User: The target is the DUF7669 domain-containing protein from Bacteria, and the starting binder is an antibody Fv, numbered sequentially along each chain.
Target sequence: MGAKEEVLAAAKIVIKSRGINEFAVGEVIQYMQKNKTKYKEPTIRSQIVSRCCVNSPKHHDDQYKYFKRIRKNTYKILEF
Starting binder, heavy chain then light chain: VH: EVQLVESGGGLVQPGGSLRLSCAASGFTFSSSSMSWVRQAPGKGLEWVSVIDILGDTYYADSVKGRFTISRHNSKNTLYLQMNSLRAEDTAVYYCARRHVYIYVWGQGTTVTVSS VL: DIVMTQSPSFLSASVGDRVTITCRASQGIDSYDLAWYQQKPGKAPKLLIYAASSLESGVPSRFSGSGSGTEFTLTISSLQPEDFATYYCQQHSLFLRLTFGQGTKLEIK

Predicted starting complex, target first:
């Protein structure tokens, strides 16, 4: 399971515990760190805000459509 | 060319079971969420179920507990196991490839539940 | 679940007319989560509009989508004979659950 898959799985857990399809980057990082992920915080953050985010300011050739930023520091999970 | 071909529809009595299959080609099957959408005669579209790329499954309330979606990635095949069938399950069942939106639909397979 | 209500359920119009179909959501949704589909008799649906206002590849420019929050519209600027179909709006905002509007059947006079 690579970084993007682990981040997606963690985000699913966070939104399920909240009861709403919204999460902050820090919530996913905190969950993954509590569960002893091998990935460093900058890698996790990059997956959420950039690599797997459809409205990221950066263009990525290998962008995955997992997340969308819906307001400041708030993301939702898209269809996966 | 992306193709989805459903099969396994037919006539079945209330309380019976049926298994639908959807053969997929022309894309990386394991990287797509797959869904079933149904349409009763003369009625609108109703989402039934989805299986995501992590293998998690979600169901409409009307079928939860009776239907099971599954996939076999090495066979490029999506399944819908339908148990405890009811008359209101009578519909054309479409296999759908989802990647945010439904870009590709199959032509459908017909399930008729009647005594 | 989010209930999607379309209006009108049935519409009859002449070739060349401007047609507007409305979709209302029971609660506010992200425009990114809203799509429109066209279904001709005996055929599977086809995606027309995604992200509320973006045209899918191969869709004629006479089709357009707009709206935000709880109200969205599909407009056909000059109706053509081939536009005879049923139109559905669809959302996917909550836990990957989809809901469709009940459909709008468009007949050409």
Every structure and every outcome discussed here is a model's prediction; none has been measured in a laboratory. The first mutant pairs heavy-chain S33V, in CDR-H1, with light-chain L96I, in CDR-L3. How does it compare with the starting baseline?

Expert: With S33V and L96I together, the mutant is predicted to bind more weakly, so the baseline stays. In the baseline, heavy-chain Ser33 hydrogen-bonds to the backbone of target Phe80 and touches its ring, while light-chain Leu96 also packs against Phe80. The mutant has no reliable modelled pose. Valine cannot make serine's side-chain hydrogen bond, which may contribute, but the two edits are not separated.

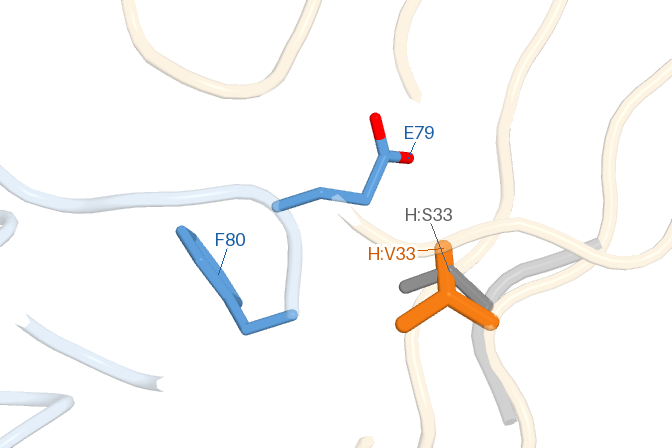
Heavy-chain S33V beside target Glu79 and Phe80, with the old side chain gray, the new one orange and the target's residues blue. Throughout, dashed lines are the polar contacts of just the one model drawn; the text follows the consensus of the predictions, so the two can differ.

User: What about heavy-chain L54V in CDR-H2 with light-chain D33N in CDR-L1?

Expert: Predicted affinity is lower for L54V plus D33N, and neither edit is kept. Heavy-chain Leu54 sits on the target's helix against Leu8, Ala9 and Lys12, and light-chain Asp33 forms a salt bridge with target Lys76. Asparagine has no charge to offer that lysine, a likely cost. The mutant's own contacts can't be read, because its pose is uncertain.

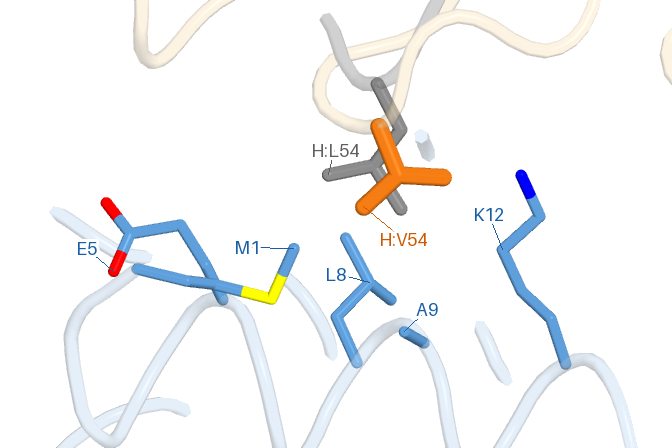
Heavy-chain L54V near target Met1, Glu5, Leu8, Ala9 and Lys12.

User: Now three edits at once: heavy-chain D52G in CDR-H2, heavy-chain V100L in CDR-H3 and light-chain F95Y in CDR-L3.

Expert: D52G, V100L and F95Y together are predicted to bind more tightly, and all three enter the baseline. This happens even though Asp52 gives up a salt bridge with target Lys12 and Gly52 hardly meets Phe80. Residue 100 moves from target Lys65 to Leu78, a greasy partner that plausibly suits leucine. Light-chain residue 95 moves from Ile15, Gly19 and Ile20 to Lys16, while light-chain Leu94 now covers Gly19 and Ile20. Which edit matters most is unknown.

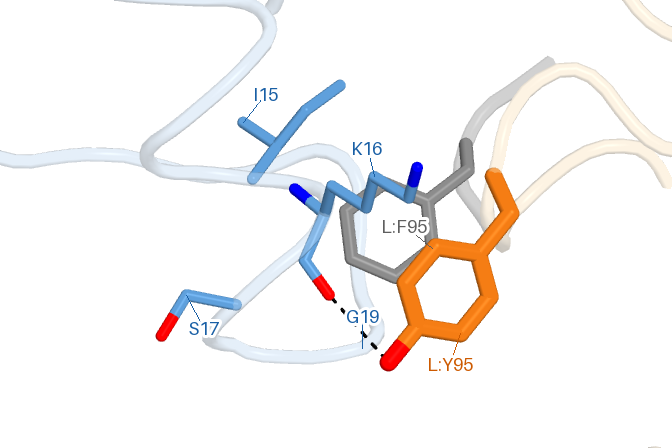
Light-chain F95Y near target Ile15, Lys16, Ser17 and Gly19.

User: From that baseline, try light-chain D30S in CDR-L1 and light-chain Y95F.

Expert: D30S with Y95F gives a mutant whose predicted affinity is lower, so Asp30 and Tyr95 remain. Asp30 lies near target Glu22, a like charge, so removing it might have been expected to help; the contacts don't explain the result. Tyr95 rests on target Lys16, and phenylalanine keeps the ring but loses the polar hydroxyl. The mutant's placement is too uncertain to show more.

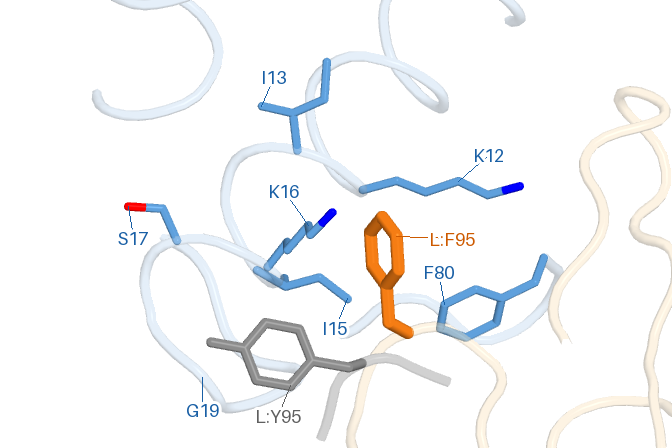
Light-chain Y95F near target Lys12, Ile13, Ile15, Lys16, Ser17, Gly19 and Phe80.

User: And light-chain S93G with light-chain L96Y, neighbours in CDR-L3?

Expert: S93G and L96Y produce a mutant predicted to bind far more tightly, and both are carried forward. Residue 96 leaves target Phe80 for Lys16, where an aromatic ring can plausibly lie well against a lysine chain. Tyr95 makes the opposite move, from Lys16 to Phe80, which heavy-chain Ser33 also touches now. Residue 93 makes only slight contacts before and after, and the edits' shares can't be divided.

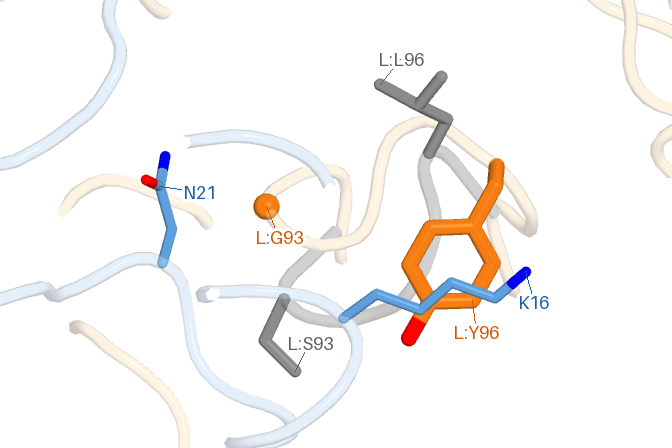
Light-chain L96Y and S93G near target Lys16 and Asn21.

User: Next, heavy-chain F29I in CDR-H1 and light-chain H92N in CDR-L3.

Expert: The F29I and H92N mutant is predicted to bind more tightly and becomes the baseline. Neither new side chain holds a steady target contact, and His92 only grazed Phe80 before. The modelled pose shifts instead: heavy-chain His99 gains target Glu79 and light-chain Tyr32 gains Lys68, while heavy-chain Ile53 loses Leu8. The contacts alone don't explain the gain.

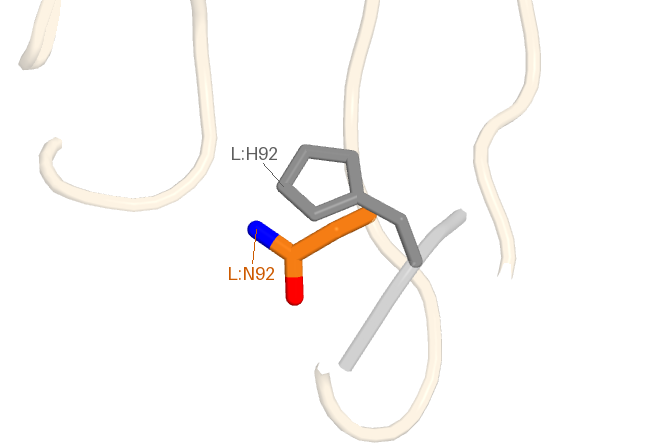
Light-chain H92N, with no target residue close enough to be drawn.

User: Does the baseline change with light-chain L94A and light-chain Y95L?

Expert: It doesn't: L94A and Y95L together are predicted to bind more weakly. Leu94 covers target Ile15, Gly19 and Ile20, whereas Ala94 reaches nothing steadily, as its small size might suggest. Tyr95 spans Lys12, Ile15, Asn21, Ile77 and Phe80; Leu95 keeps only Ile15. Both positions lose contact, so the blame is shared.

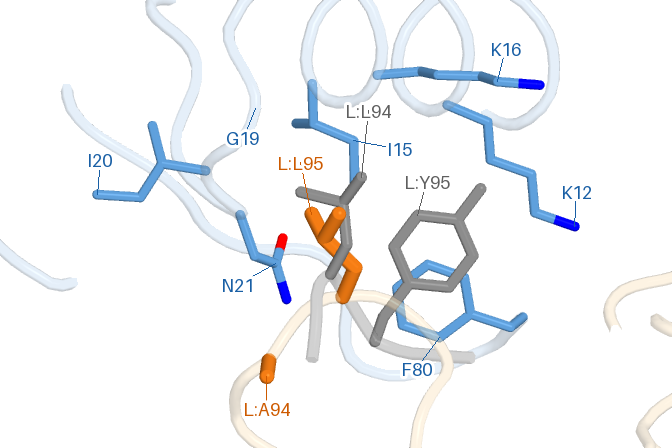
Light-chain Y95L and L94A near target Lys12, Ile15, Lys16, Gly19, Ile20, Asn21 and Phe80.

User: The same two positions again, this time light-chain L94I and light-chain Y95Q.

Expert: Predicted affinity is far lower with L94I and Y95Q, and the baseline holds. Ile94 still packs on target Gly19 and Ile20 and adds Asn21, so its contacts look sound. Gln95 only brushes Lys16, having lost the broad patch Tyr95 covered. A plausible reason is the missing aromatic ring, though the edits were made together.

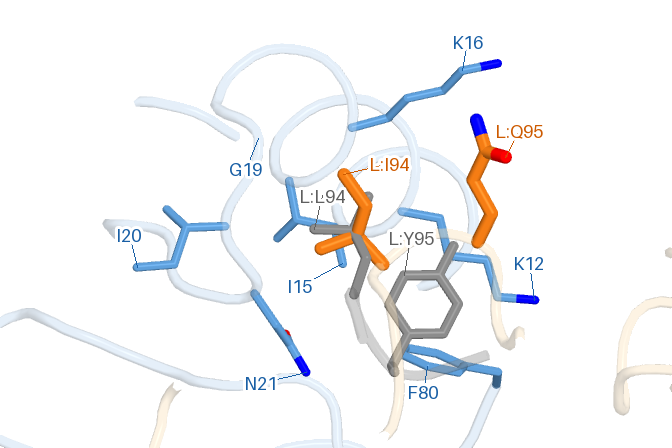
Light-chain L94I and Y95Q near target Lys12, Ile15, Lys16, Gly19, Ile20, Asn21 and Phe80.

User: Now heavy-chain I102A in CDR-H3 with light-chain Y32G in CDR-L1.

Expert: I102A plus Y32G is predicted to bind more tightly, and both edits join the baseline. Tyr32 packs on target Lys68, Lys76 and Leu78, nearly all of which Gly32 gives up; residue 102 has no steady contact either way. The pose shifts, with heavy-chain Arg98 hydrogen-bonding to the backbone of Leu78 and Leu100 gaining Lys65 and a backbone hydrogen bond to Glu79. These gains may offset the loss, but that is only an inference.

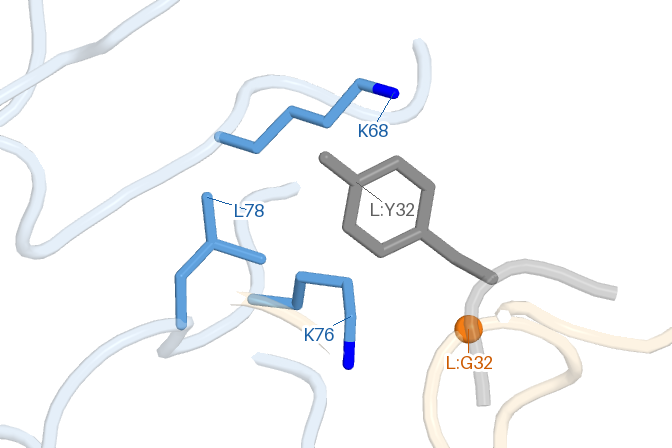
Light-chain Y32G near target Lys68, Lys76 and Leu78.

User: What if heavy-chain G52D restores the original aspartate, alongside light-chain L94P?

Expert: The G52D and L94P mutant is predicted to bind far more weakly, so Gly52 and Leu94 stay. Gly52 only skims target Lys12 and Phe80, while Leu94 packs on Gly19 and Ile20. Aspartate could in principle pair with Lys12 again, yet no dependable pose emerges to show it. Proline's rigidity may disturb the loop, but the pair leaves this open.

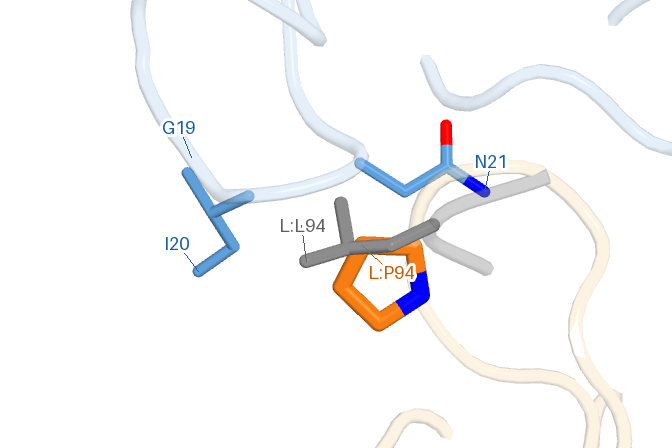
Light-chain L94P near target Gly19, Ile20 and Asn21.

User: Consider heavy-chain I53V in CDR-H2 and light-chain L94H.

Expert: I53V with L94H has far lower predicted affinity and is not kept. Val53 preserves Ile53's contacts with target Glu79 and Phe80, including the backbone-to-backbone hydrogen bond with Phe80. His94 instead loses Gly19 and Ile20 and just grazes Phe80. Histidine is more polar than leucine, which may suit this spot less, though Val53 isn't cleared of blame.

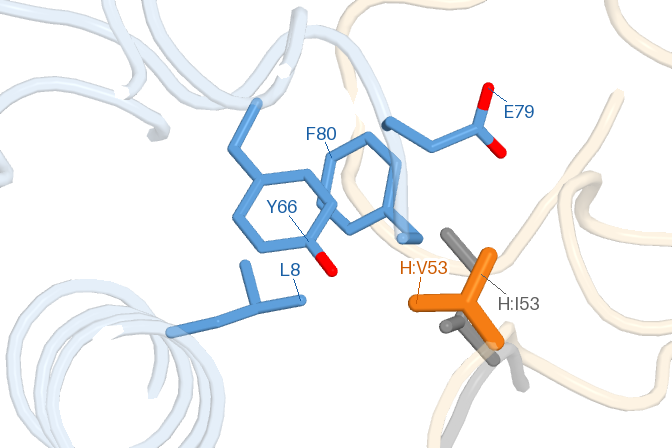
Heavy-chain I53V near target Leu8, Tyr66, Glu79 and Phe80.

User: And heavy-chain L54N with light-chain Y96W?

Expert: L54N and Y96W together are predicted to bind far more weakly; the baseline is unchanged. Leu54 packs on target Glu5, Leu8 and Ala9, but Asn54 only lightly meets Glu5 and Ala9. A polar side chain probably fits poorly beside Leu8. Trp96 keeps Lys16 and even adds Ile15, so extra contact there doesn't rescue the mutant.

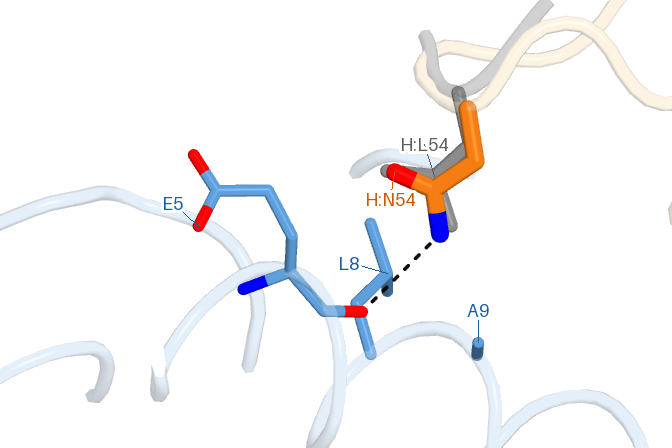
Heavy-chain L54N near target Glu5, Leu8 and Ala9.

User: Next come heavy-chain I53F and light-chain Y96V.

Expert: Predicted affinity is far lower for I53F with Y96V, and neither is adopted. The baseline has Ile53 against target Glu79 and Phe80, and Tyr96 against Lys16. Phenylalanine is bulkier than isoleucine and may crowd its site, but the model settles on no clear pose, so this can't be checked.

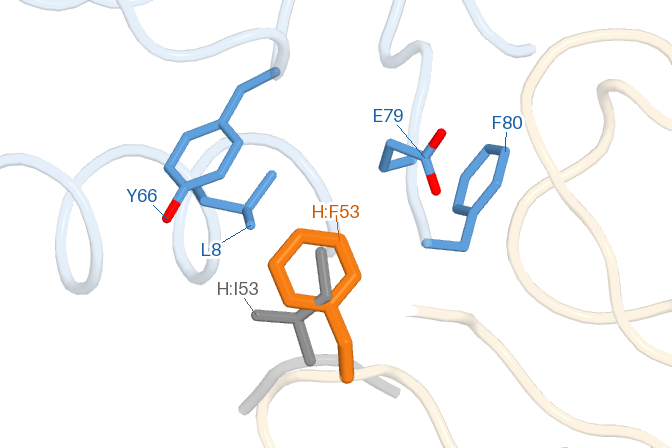
Heavy-chain I53F near target Leu8, Tyr66, Glu79 and Phe80.

User: How about heavy-chain L54H with light-chain Y96Q?

Expert: L54H and Y96Q make a mutant predicted to bind far more weakly, leaving the baseline as it was. Leu54 faces target Leu8 and Ala9, where histidine's polarity is a plausible handicap. Gln96 also replaces the ring that rests on Lys16. Without a trustworthy pose, the two effects can't be weighed.

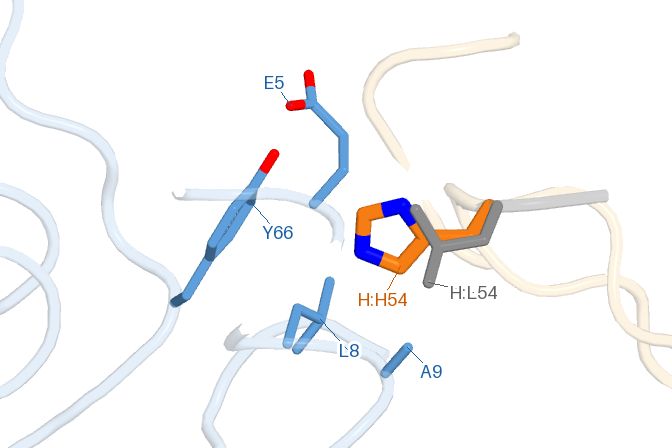
Heavy-chain L54H near target Glu5, Leu8, Ala9 and Tyr66.

User: Then light-chain G93H and light-chain Y95R?

Expert: With G93H and Y95R, the mutant is predicted to bind far more weakly, and both edits are dropped. Tyr95's side chain hydrogen-bonds to the backbone of target Lys12 and packs on Lys12, Ile15 and Phe80. Arginine would bring positive charge near a lysine, a likely penalty. Gly93 touches its surroundings only lightly, and the mutant's pose is unclear.

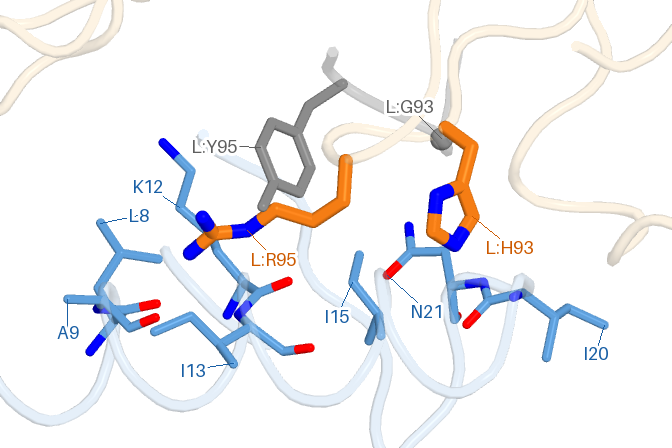
Light-chain Y95R and G93H near target Leu8, Ala9, Lys12, Ile13, Ile15, Ile20 and Asn21.

User: Try light-chain D33G with light-chain Y95L.

Expert: D33G plus Y95L carries far lower predicted affinity, so the baseline remains. Asp33 has a salt bridge with target Lys76 and a hydrogen bond to Asn21; Gly33, with no side chain, holds neither. Leu95 trades Lys12, Ile15 and Phe80 for Lys16. Leu94 gains Ile15 and Asn21, evidently without making up the difference.

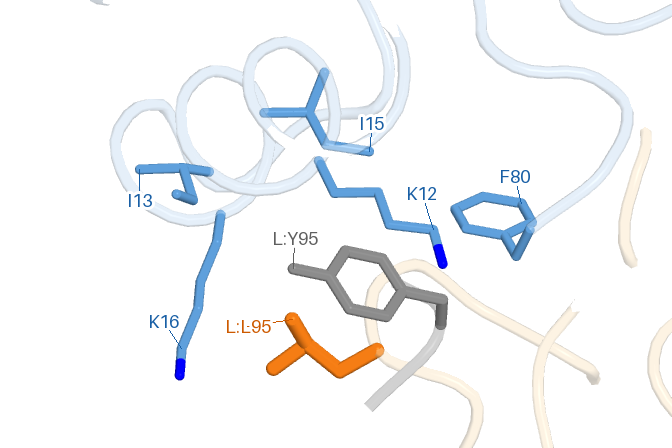
Light-chain Y95L near target Lys12, Ile13, Ile15, Lys16 and Phe80.

User: And light-chain G28D with light-chain D30E, both in CDR-L1?

Expert: G28D and D30E leave predicted affinity about the same, and the baseline is retained. Residue 28 barely meets target Gly19 and Ile20 in either form. Glu30 keeps Asp30's salt bridge with Lys76 and its closeness to like-charged Glu22, adding contact with Ile70. Keeping the negative charge may be why little changes.

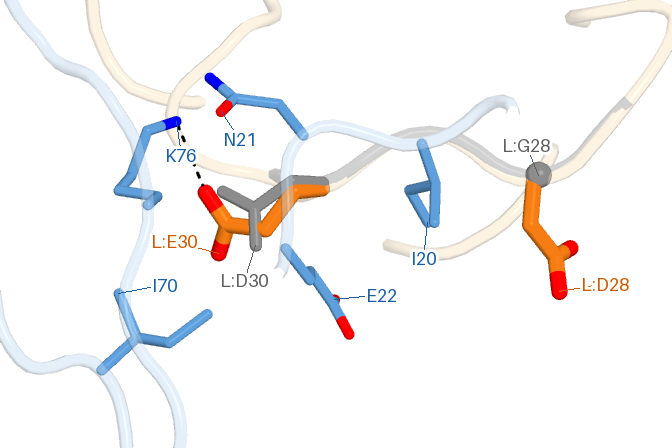
Light-chain D30E and G28D near target Ile20, Asn21, Glu22, Ile70 and Lys76.

User: Which design is best overall, and what does this target want from a binder?

Expert: The best is the baseline set by the I102A and Y32G mutant, predicted to bind far more tightly than the start. It carries heavy-chain F29I, D52G, V100L and I102A, and light-chain Y32G, H92N, S93G, F95Y and L96Y.
Final binder, heavy chain then light chain: VH: EVQLVESGGGLVQPGGSLRLSCAASGFTISSSSMSWVRQAPGKGLEWVSVIGILGDTYYADSVKGRFTISRHNSKNTLYLQMNSLRAEDTAVYYCARRHLYAYVWGQGTTVTVSS VL: DIVMTQSPSFLSASVGDRVTITCRASQGIDSGDLAWYQQKPGKAPKLLIYAASSLESGVPSRFSGSGSGTEFTLTISSLQPEDFATYYCQQNGLYYRLTFGQGTKLEIK

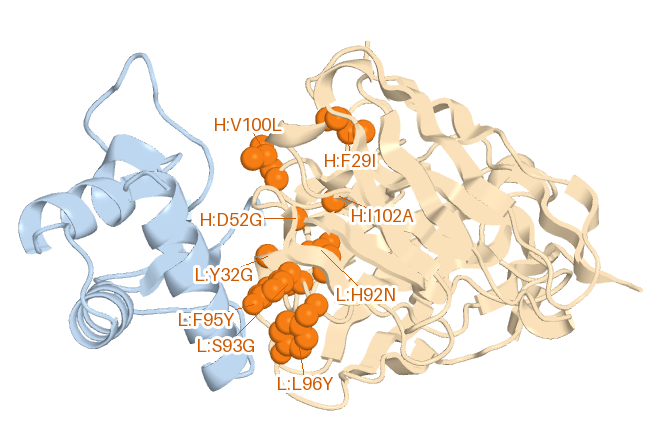
The whole final complex, with the target pale blue, the binder pale orange and the side chains changed from the start shown as orange spheres.

Expert: The predictions favor a greasy heavy-chain patch: Leu54 on target Leu8 and Ala9, Ile53 by Phe80, and Leu100 by Leu78. Valine, asparagine and histidine at 54, and valine and phenylalanine at 53, all appear in weaker mutants. In the light chain, they favor leucine at 94 over alanine, isoleucine, proline or histidine, and tyrosine at 95 over phenylalanine, leucine, glutamine or arginine. Tyrosine at 96, against Lys16, arrives with a large gain, while tryptophan, valine and glutamine there accompany large losses.

The target's lysines reward well-placed negative charge: keep light-chain Asp33 near Lys76, and an acid at light-chain 30, where aspartate and glutamate look equivalent. More charge isn't always better, since the baseline improves when heavy-chain Asp52 becomes glycine alongside other edits. Avoid polar replacements at heavy-chain 54 and positive charge at light-chain 95. Because every mutant combines edits, these are leanings for single positions, not proof.